# Fitting a nanobody to the charged face of a NUDIX hydrolase

How does a binder grip a surface crowded with arginines? Their charged tips need water or a polar partner, while their long stems can rest against nonpolar groups. On this target, a NUDIX hydrolase from Streptomycetaceae, they lie alongside loops containing glycine, leucine and proline. All structures and binding outcomes here were computed, and none was measured in an assay.

Target sequence: MTENETGNEPLPSVGDEVVDGLTRAVVTDVRGGVVWLRHRTGGGTEWPAEDPKRLRIRRTRTEMIAAGDL

Starting nanobody: EVQLLESGGGLVQAGDSLRLSCAASGRTSSIDAMGWFRQAPGKEREFVAAISWSGGTTYYADSVKGRFTISRDNAKNTVYLQMNSLKPEDTAIYYCAAVVSVPSSSSSYPRVDEYWGQGTQVTVSS

Structure prediction before any mutation:
């Protein structure tokens, strides 16, 4: 039985606002190397990032909460 | 910092083509992506097209796919938007945008900032 891994991942965390190219999105789930995204506004439709290594963090979850944007 | 300068806007007829350019200057070695947004009178700004710097991946809004083509010249830090088969609905101020890596106080979460140009008017008459 293997313990869950912890540490500094290059992937964003749930609640972070990221960009893919110029498209802003919020991370909704990170599982098995797949990062799920939604737009901050709209219908809440989610999509998997095509290449998670392209994602860049614009604002962390903490900053999103402080701004009232989560 | 990064400054963006758009050019190539103007007045054209429906069906015409137009090519926009956006040149970046300043700390351009950290650009991750560049592209275009537009804003028509009385509407919210909308995404048009983008290109990533390292991989050259292109992104398009559904409303412009097949008509607009984004390209880049990395040596000149410039992106181009070739706009074909223009429609009156394409009338807007077109803004260049760039996403640029910045140092972060947290080593776990590298950050980017967004930079915007002043905009260039594109008007398509019917």
């Amino acid at each position: 039985m293997t313990e869950n891994e912890t540490g500094n991942e290059p992937l964003p965390s749930v609640g972070d606002e990221v960009v893919d190219g110029l498209t802003r999105a919020v991370v909704t789930d990170v599982r098995g190397g797949v990062v799920w995204l939604r737009h901050r506004t709209g219908g809440g439709t989610e999509w998997p990032a095509e290449d998670p290594k392209r994602l860049r963090i614009r604002r962390t979850r903490t900053e999103m909460i402080a701004a009232g944007d989560l | 910092e990064v400054q963006l300068l758009e050019s190539g806007g103007g007045l054209v007829q429906a069906g015409d083509s137009l090519r926009l350019s956006c040149a970046a200057s300043g700390r351009t070695s950290s650009i991750d992506a560049m592209g275009w947004f537009r804003q028509a009178p009385g509407k919210e700004r909308e995404f048009v097209a983008a290109i990533s710097w390292s991989g050259g991946t292109t992104y398009y809004a559904d409303s412009v796919k097949g008509r607009f083509t984004i390209s880049r010249d990395n040596a000149k830090n410039t992106v181009y938007l070739q706009m074909n088969s223009l429609k009156p609905e394409d009338t807007a101020i077109y803004y260049c945008a760039a996403v640029v890596s910045v140092p972060s106080s947290s080593s776990s979460y590298p950050r980017v900032d967004e930079y915007w140009g002043q905009g260039t008017q594109v008007t398509v008459s019917s």

Numbering is sequential along each chain rather than by an antibody scheme. Each round altered the nanobody and was compared with the reference, the best design up to that point.

## 1. V99A

Val99, in the binder's CDR3, packed against target Leu22. The V99A variant was predicted to leave the binder far better able to bind, and it became the reference.

Alanine only grazed target Gly21 and Leu22. Elsewhere, binder Tyr109 left target Thr60 for Leu11, Pro12 and the Pro52 backbone, and binder Val112 lost its packing on target Arg58. The smaller side chain may have let CDR3 settle more favorably.

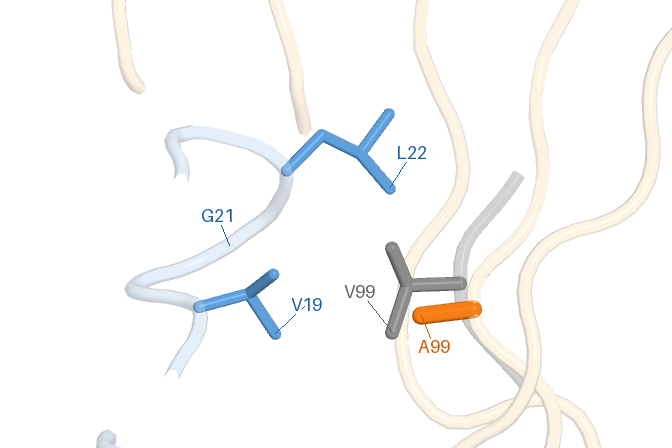
V99A beside target Val19, Gly21 and Leu22, with the old side chain gray, the new one orange and target residues blue. In every panel, a dashed line is a polar contact in that particular model; the discussion ignores those that don't recur across predictions.

## 2. Y109V

Tyr109 in CDR3 lay against target Pro10, Leu11, Pro12, Leu55 and Ile57, and hydrogen-bonded to the Pro52 and Leu55 backbones. The Y109V variant showed better predicted binding and was carried forward.

Valine gave up Leu55 and the hydrogen bonds, kept the other packing and added target Arg56. A compact hydrocarbon apparently suited this largely nonpolar patch.

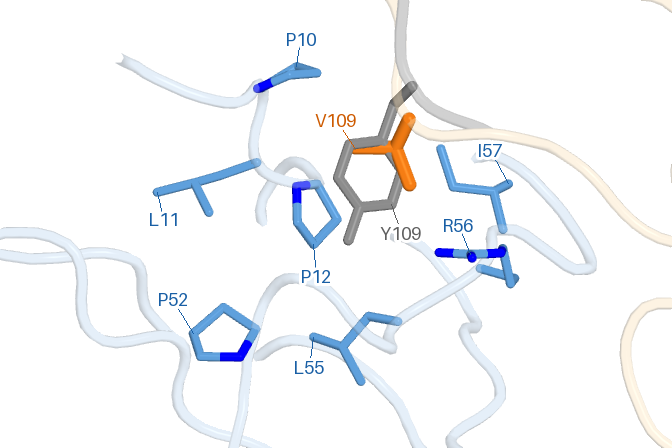
Y109V among target Pro10, Leu11, Pro12, Pro52, Leu55, Arg56 and Ile57.

## 3. D32E/Y59L/E114Y

Asp32 in CDR1 formed a salt bridge with target Arg56, as Glu114 in CDR3 did with Arg24 and Arg58. Tyr59 in CDR2 hydrogen-bonded to target Asp20 and Arg54. Once these substitutions were introduced, the nanobody became a far weaker binder in the prediction, and the reference stood.

No reliable complex emerged. Losing polar partners at positions 59 and 114 was a plausible cause, but no substitution could be blamed individually.

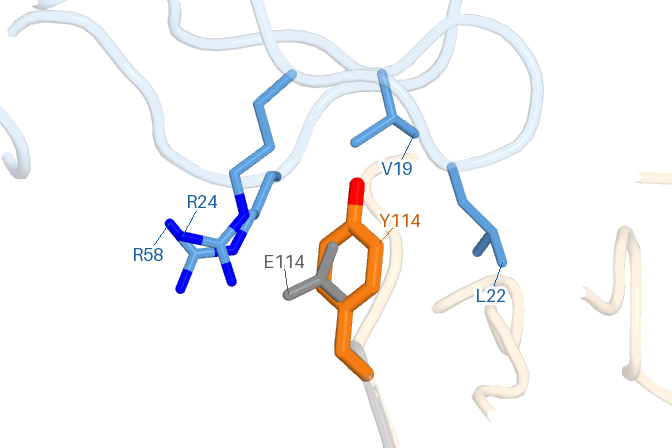
E114Y laid onto the reference pose, near target Val19, Leu22, Arg24 and Arg58.

## 4. A33L/T57D/S107L

Ala33 in CDR1 rested on target Gly21, while Thr57 in CDR2 and Ser107 in CDR3 brushed target Arg54 and Pro10, respectively. Together the substitutions were computed to be strongly affinity-reducing and were discarded.

The binder's placement became uncertain. Leucine at position 33 might have crowded the target's Gly21 loop, though it was never tried alone.

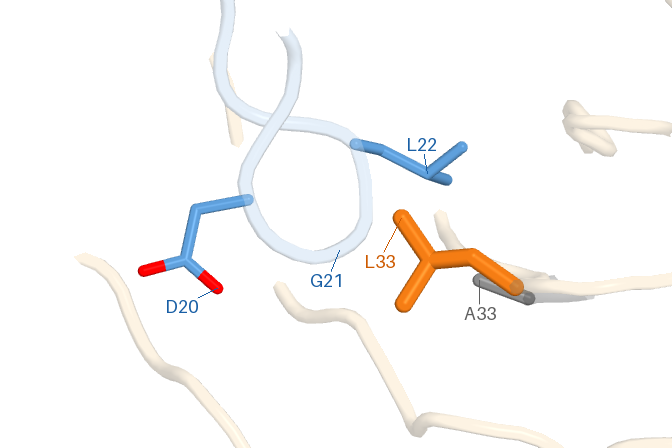
A33L laid onto the reference pose, beside target Asp20, Gly21 and Leu22.

## 5. A98M

Ala98 in CDR3 made only glancing contact with target Leu22. A98M had a roughly neutral influence on predicted binding and was not kept.

Methionine came no more firmly against Leu22, and binder Val109 lost its packing on target Arg56. The extra length seemed to find nothing useful.

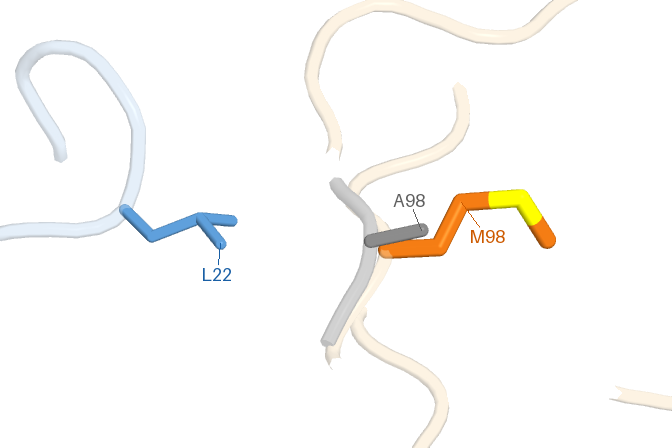
A98M near target Leu22.

## 6. D32W/P110D/V112W

Asp32, Pro110 and Val112 all packed on target Arg56, and the latter two, in CDR3, made backbone hydrogen bonds with target Ile57. The expected effect on affinity was severely detrimental, so the reference stayed.

No trustworthy pose was obtained. Two bulky rings and a new charge may have disrupted the close approach to this target strand.

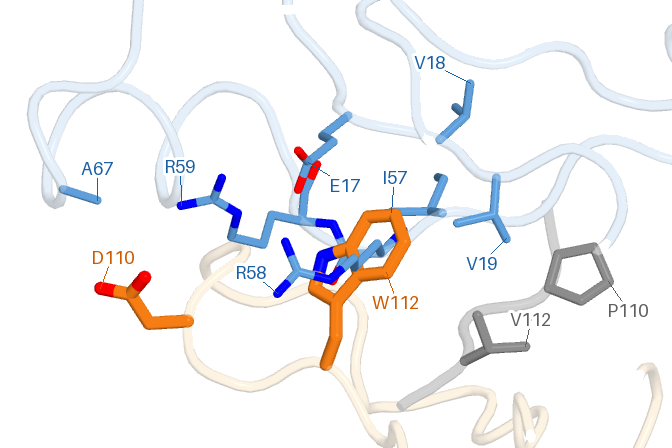
V112W and P110D laid onto the reference pose, near target Glu17, Val18, Val19, Ile57, Arg58, Arg59 and Ala67.

## 7. D32G

Asp32 both packed against target Arg56 and paired with its charge. The D32G variant was predicted to leave the binder far less able to bind, and it was dropped.

Glycine held no lasting contact with the target. This single substitution suggested that position 32 needed a side chain able to engage Arg56, although added backbone flexibility could also have contributed.

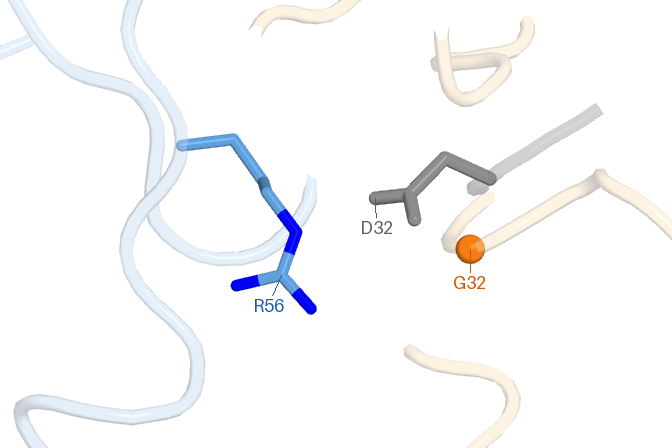
D32G opposite target Arg56.

## 8. S30G/A99V/S101D

Ser30 in CDR1 and Ser101 in CDR3 had no stable target contacts, and Ala99 skimmed target Gly21 and Leu22. The variant showed much poorer predicted binding and was set aside.

Gly30 stayed clear, Val99 again packed on Leu22, and Asp101 grazed target Arg56, while binder Asp32 and Val109 lost their packing on that arginine. Given round 1, restoring valine was the likeliest cause.

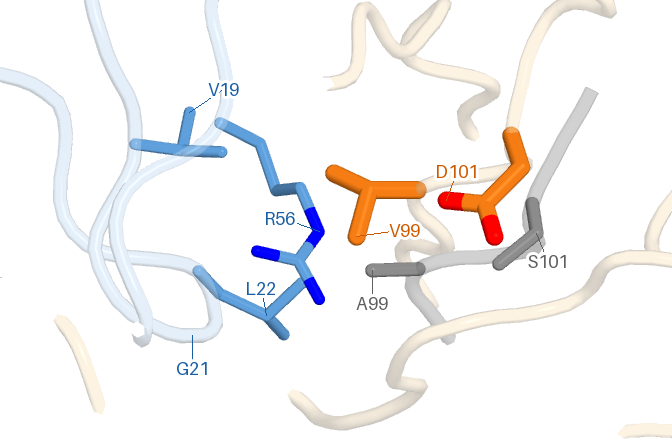
A99V and S101D with target Val19, Gly21, Leu22 and Arg56.

## 9. T57P/Y59R/S107N

Thr57 and Ser107 lightly touched target Arg54 and Pro10, respectively. Tyr59 packed on target Asp20 and Gly21 and hydrogen-bonded to Asp20 and Arg54. With these substitutions, the modelled nanobody became neither appreciably tighter nor weaker as a binder, and the reference remained.

Pro57 and Asn107 stayed marginal, and binder Asp32 lost its packing on target Arg56. Arg59 formed a salt bridge with Asp20 but approached the like charge of Arg54, so attraction and repulsion may have cancelled.

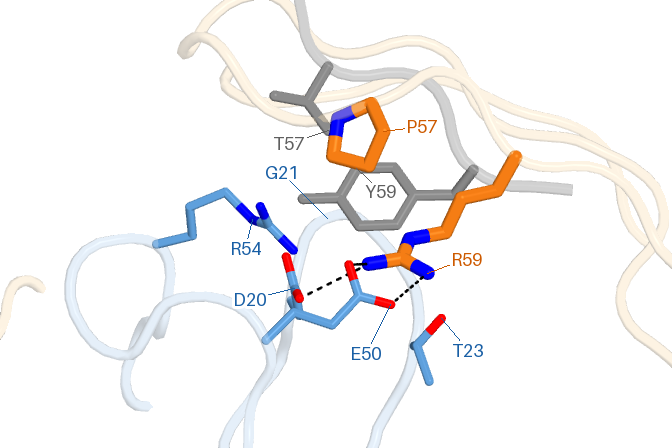
Y59R and T57P near target Asp20, Gly21, Thr23, Glu50 and Arg54.

## 10. A33P

Ala33 sat against target Gly21. A33P was computed to be an affinity-reducing change and was not retained.

Proline reached both Gly21 and Leu22, and binder Ala97 replaced Ala50 against Leu22. Binder Asp32 lost its salt bridge and packing with target Arg56, though its backbone and Ser101 gained hydrogen bonds there. The rigid ring probably shifted its neighbor out of a more useful position.

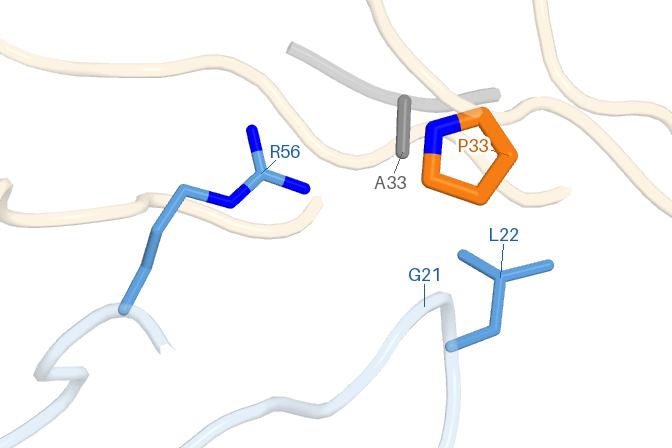
A33P with target Gly21, Leu22 and Arg56.

## 11. S30G/D32Y/T57I

Ser30 had no steady partner, Asp32 paired with target Arg56, and Thr57 brushed target Arg54. The combination favored binding in the prediction and became the reference.

Gly30 remained free. Tyr32 packed on target Val19, Gly21 and Arg56 and hydrogen-bonded to the Gly21 and Arg54 backbones. Ile57 packed on Arg54, and binder Ala33 gained target Leu22. Broader packing and hydrogen bonds plausibly outweighed the lost salt bridge, though the credit could not be divided.

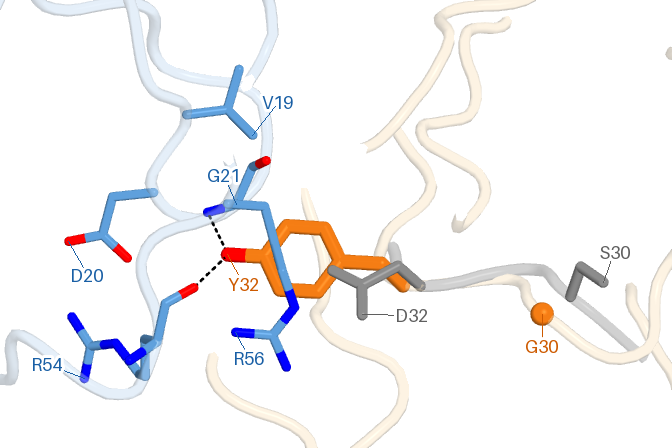
D32Y and S30G with target Val19, Asp20, Gly21, Arg54 and Arg56.

## 12. S107L

Ser107 lay at the fringe of the interface, just reaching target Pro10. Essentially no effect on affinity was expected from S107L, and serine was kept.

Leucine packed on target Ile57 and Thr60. The contacts did not explain why this brought no gain.

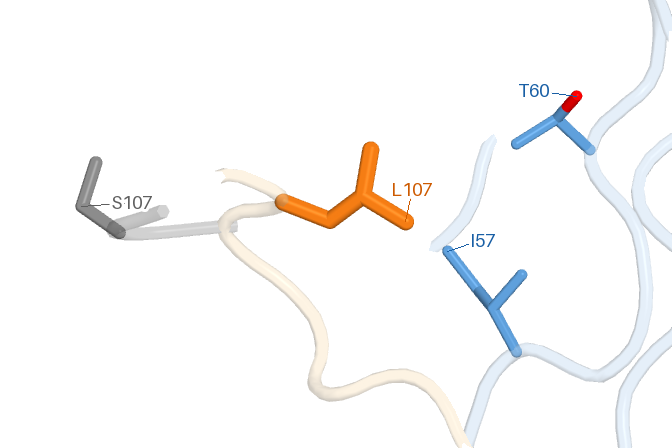
S107L near target Ile57 and Thr60, with the old binder laid onto the new pose.

## 13. Y32W/M34N/A99L

Tyr32 spanned target Val19, Gly21 and Arg56 and made backbone-directed hydrogen bonds, while Met34 in CDR1 and Ala99 grazed target Leu22. The variant was predicted to leave the binder much less able to bind and was discarded.

Its pose could not be established. Tryptophan lacks tyrosine's hydroxyl, and leucine put bulk back at position 99; either change, or the polar Asn34, might have been responsible.

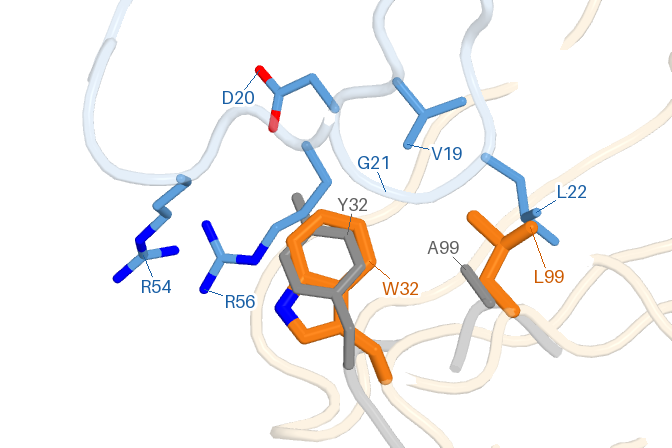
Y32W and A99L with target Val19, Asp20, Gly21, Leu22, Arg54 and Arg56.

## 14. G35M

Gly35 in CDR1 lay just within reach of target Leu22. The G35M variant showed far poorer predicted binding, leaving the reference unchanged.

No dependable complex was found. Methionine probably occupied the space that Leu22 needed.

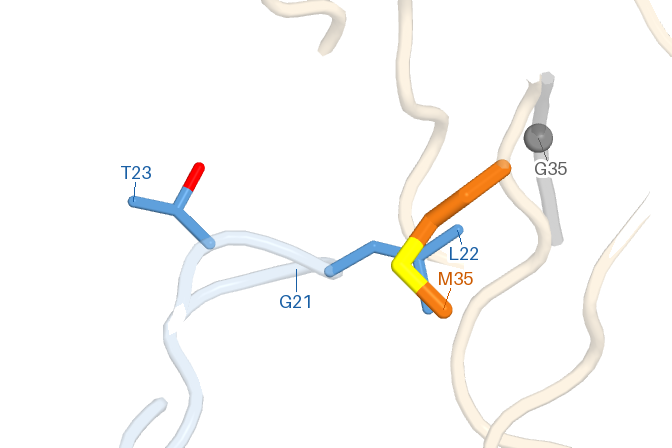
G35M laid onto the reference pose, beside target Gly21, Leu22 and Thr23.

## 15. S52Y/G55D/S101R

Ser52 and Gly55 in CDR2, like Ser101 in CDR3, had no persistent target contacts. Once these substitutions were introduced, the nanobody became a tighter binder in the prediction, and all were carried forward.

Tyr52 packed on target Asp20, Gly21 and Arg54 and hydrogen-bonded to Asp20, while Asp55 and Arg101 stayed clear. Binder Ile57 lost its packing on Arg54, and Tyr59 traded its earlier hold on Asp20 for hydrogen bonds to the Asp20, Leu22 and Thr23 backbones. Tyr52 was the likeliest contributor, but it was not isolated.

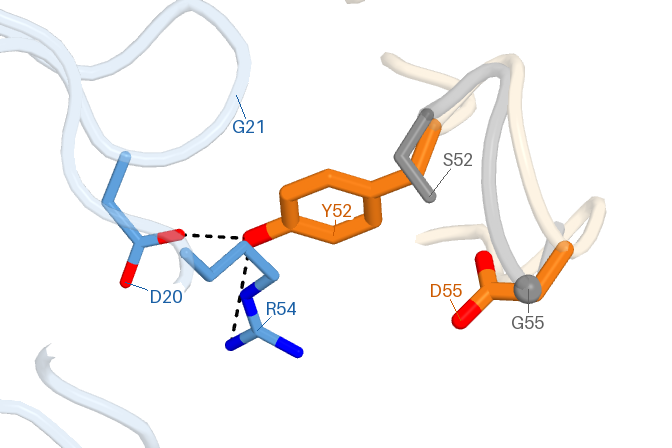
S52Y and G55D with target Asp20, Gly21 and Arg54.

## 16. M34T/Y59N/V112T

Met34 grazed target Leu22, and Tyr59 hydrogen-bonded along the target's Asp20–Thr23 segment. Val112 packed on target Arg56 and paired with the Ile57 backbone. The combination was computed to be strongly affinity-reducing and was not adopted.

Thr34 still grazed Leu22, and Thr112 kept valine's contacts while adding target Val19. Asn59, however, lost touch with the target, and binder Tyr32 lost Gly21 and its hydrogen bonds. These losses likely outweighed new contacts from binder Tyr52 to Gly21 and from Ala97 and Ala99 to Leu22.

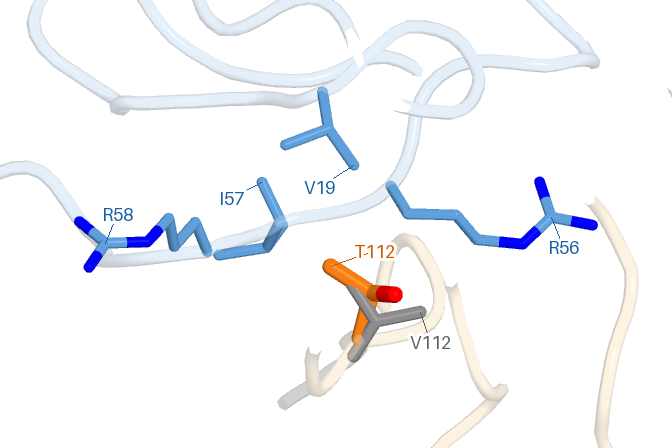
V112T with target Val19, Arg56, Ile57 and Arg58.

## What the predictions favor

The best design came from round 15 and carried S30G/D32Y/S52Y/G55D/T57I/V99A/S101R/Y109V. It was predicted to bind far better than the starting nanobody, with a confidently modelled interface.

Final nanobody: EVQLLESGGGLVQAGDSLRLSCAASGRTSGIYAMGWFRQAPGKEREFVAAIYWSDGITYYADSVKGRFTISRDNAKNTVYLQMNSLKPEDTAIYYCAAAVRVPSSSSSVPRVDEYWGQGTQVTVSS

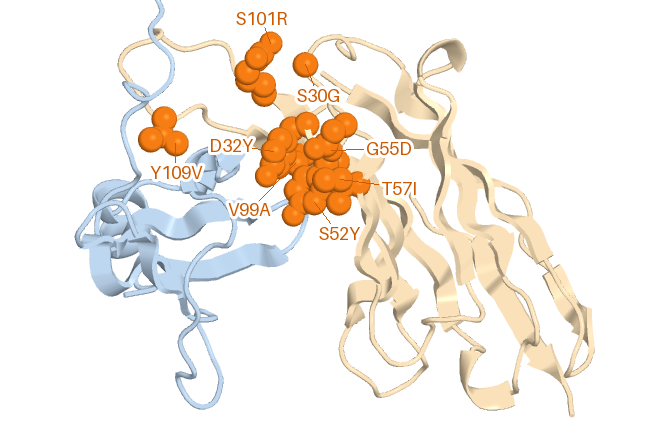
The final complex, with the target pale blue, the binder pale orange and side chains that differ from the start as orange spheres.

The predictions favored room for the target's Gly21–Leu22 loop, with small binder residues at positions 33, 35 and 99, and Phe37 and Ala50 packing on Leu22. Around that loop they favored tyrosines at 32, 52 and 59, the first two combining hydrogen bonds with packing on target Arg56 and Arg54.

In CDR3, they favored a compact nonpolar residue at 109 against target Pro10–Pro12. The best model also kept binder Pro110 and Val112 paired with the target's Ile57 backbone, and salt bridges from binder Arg111 to target Glu63 and from binder Glu114 to target Arg24 and Arg58.

Extra bulk at 98 or 107 brought no predicted gain. The substitutions to avoid were glycine at 32, proline at 33 and added bulk at 35 or 99. Shortening Tyr59 was also suspect, though it was tried only alongside other changes.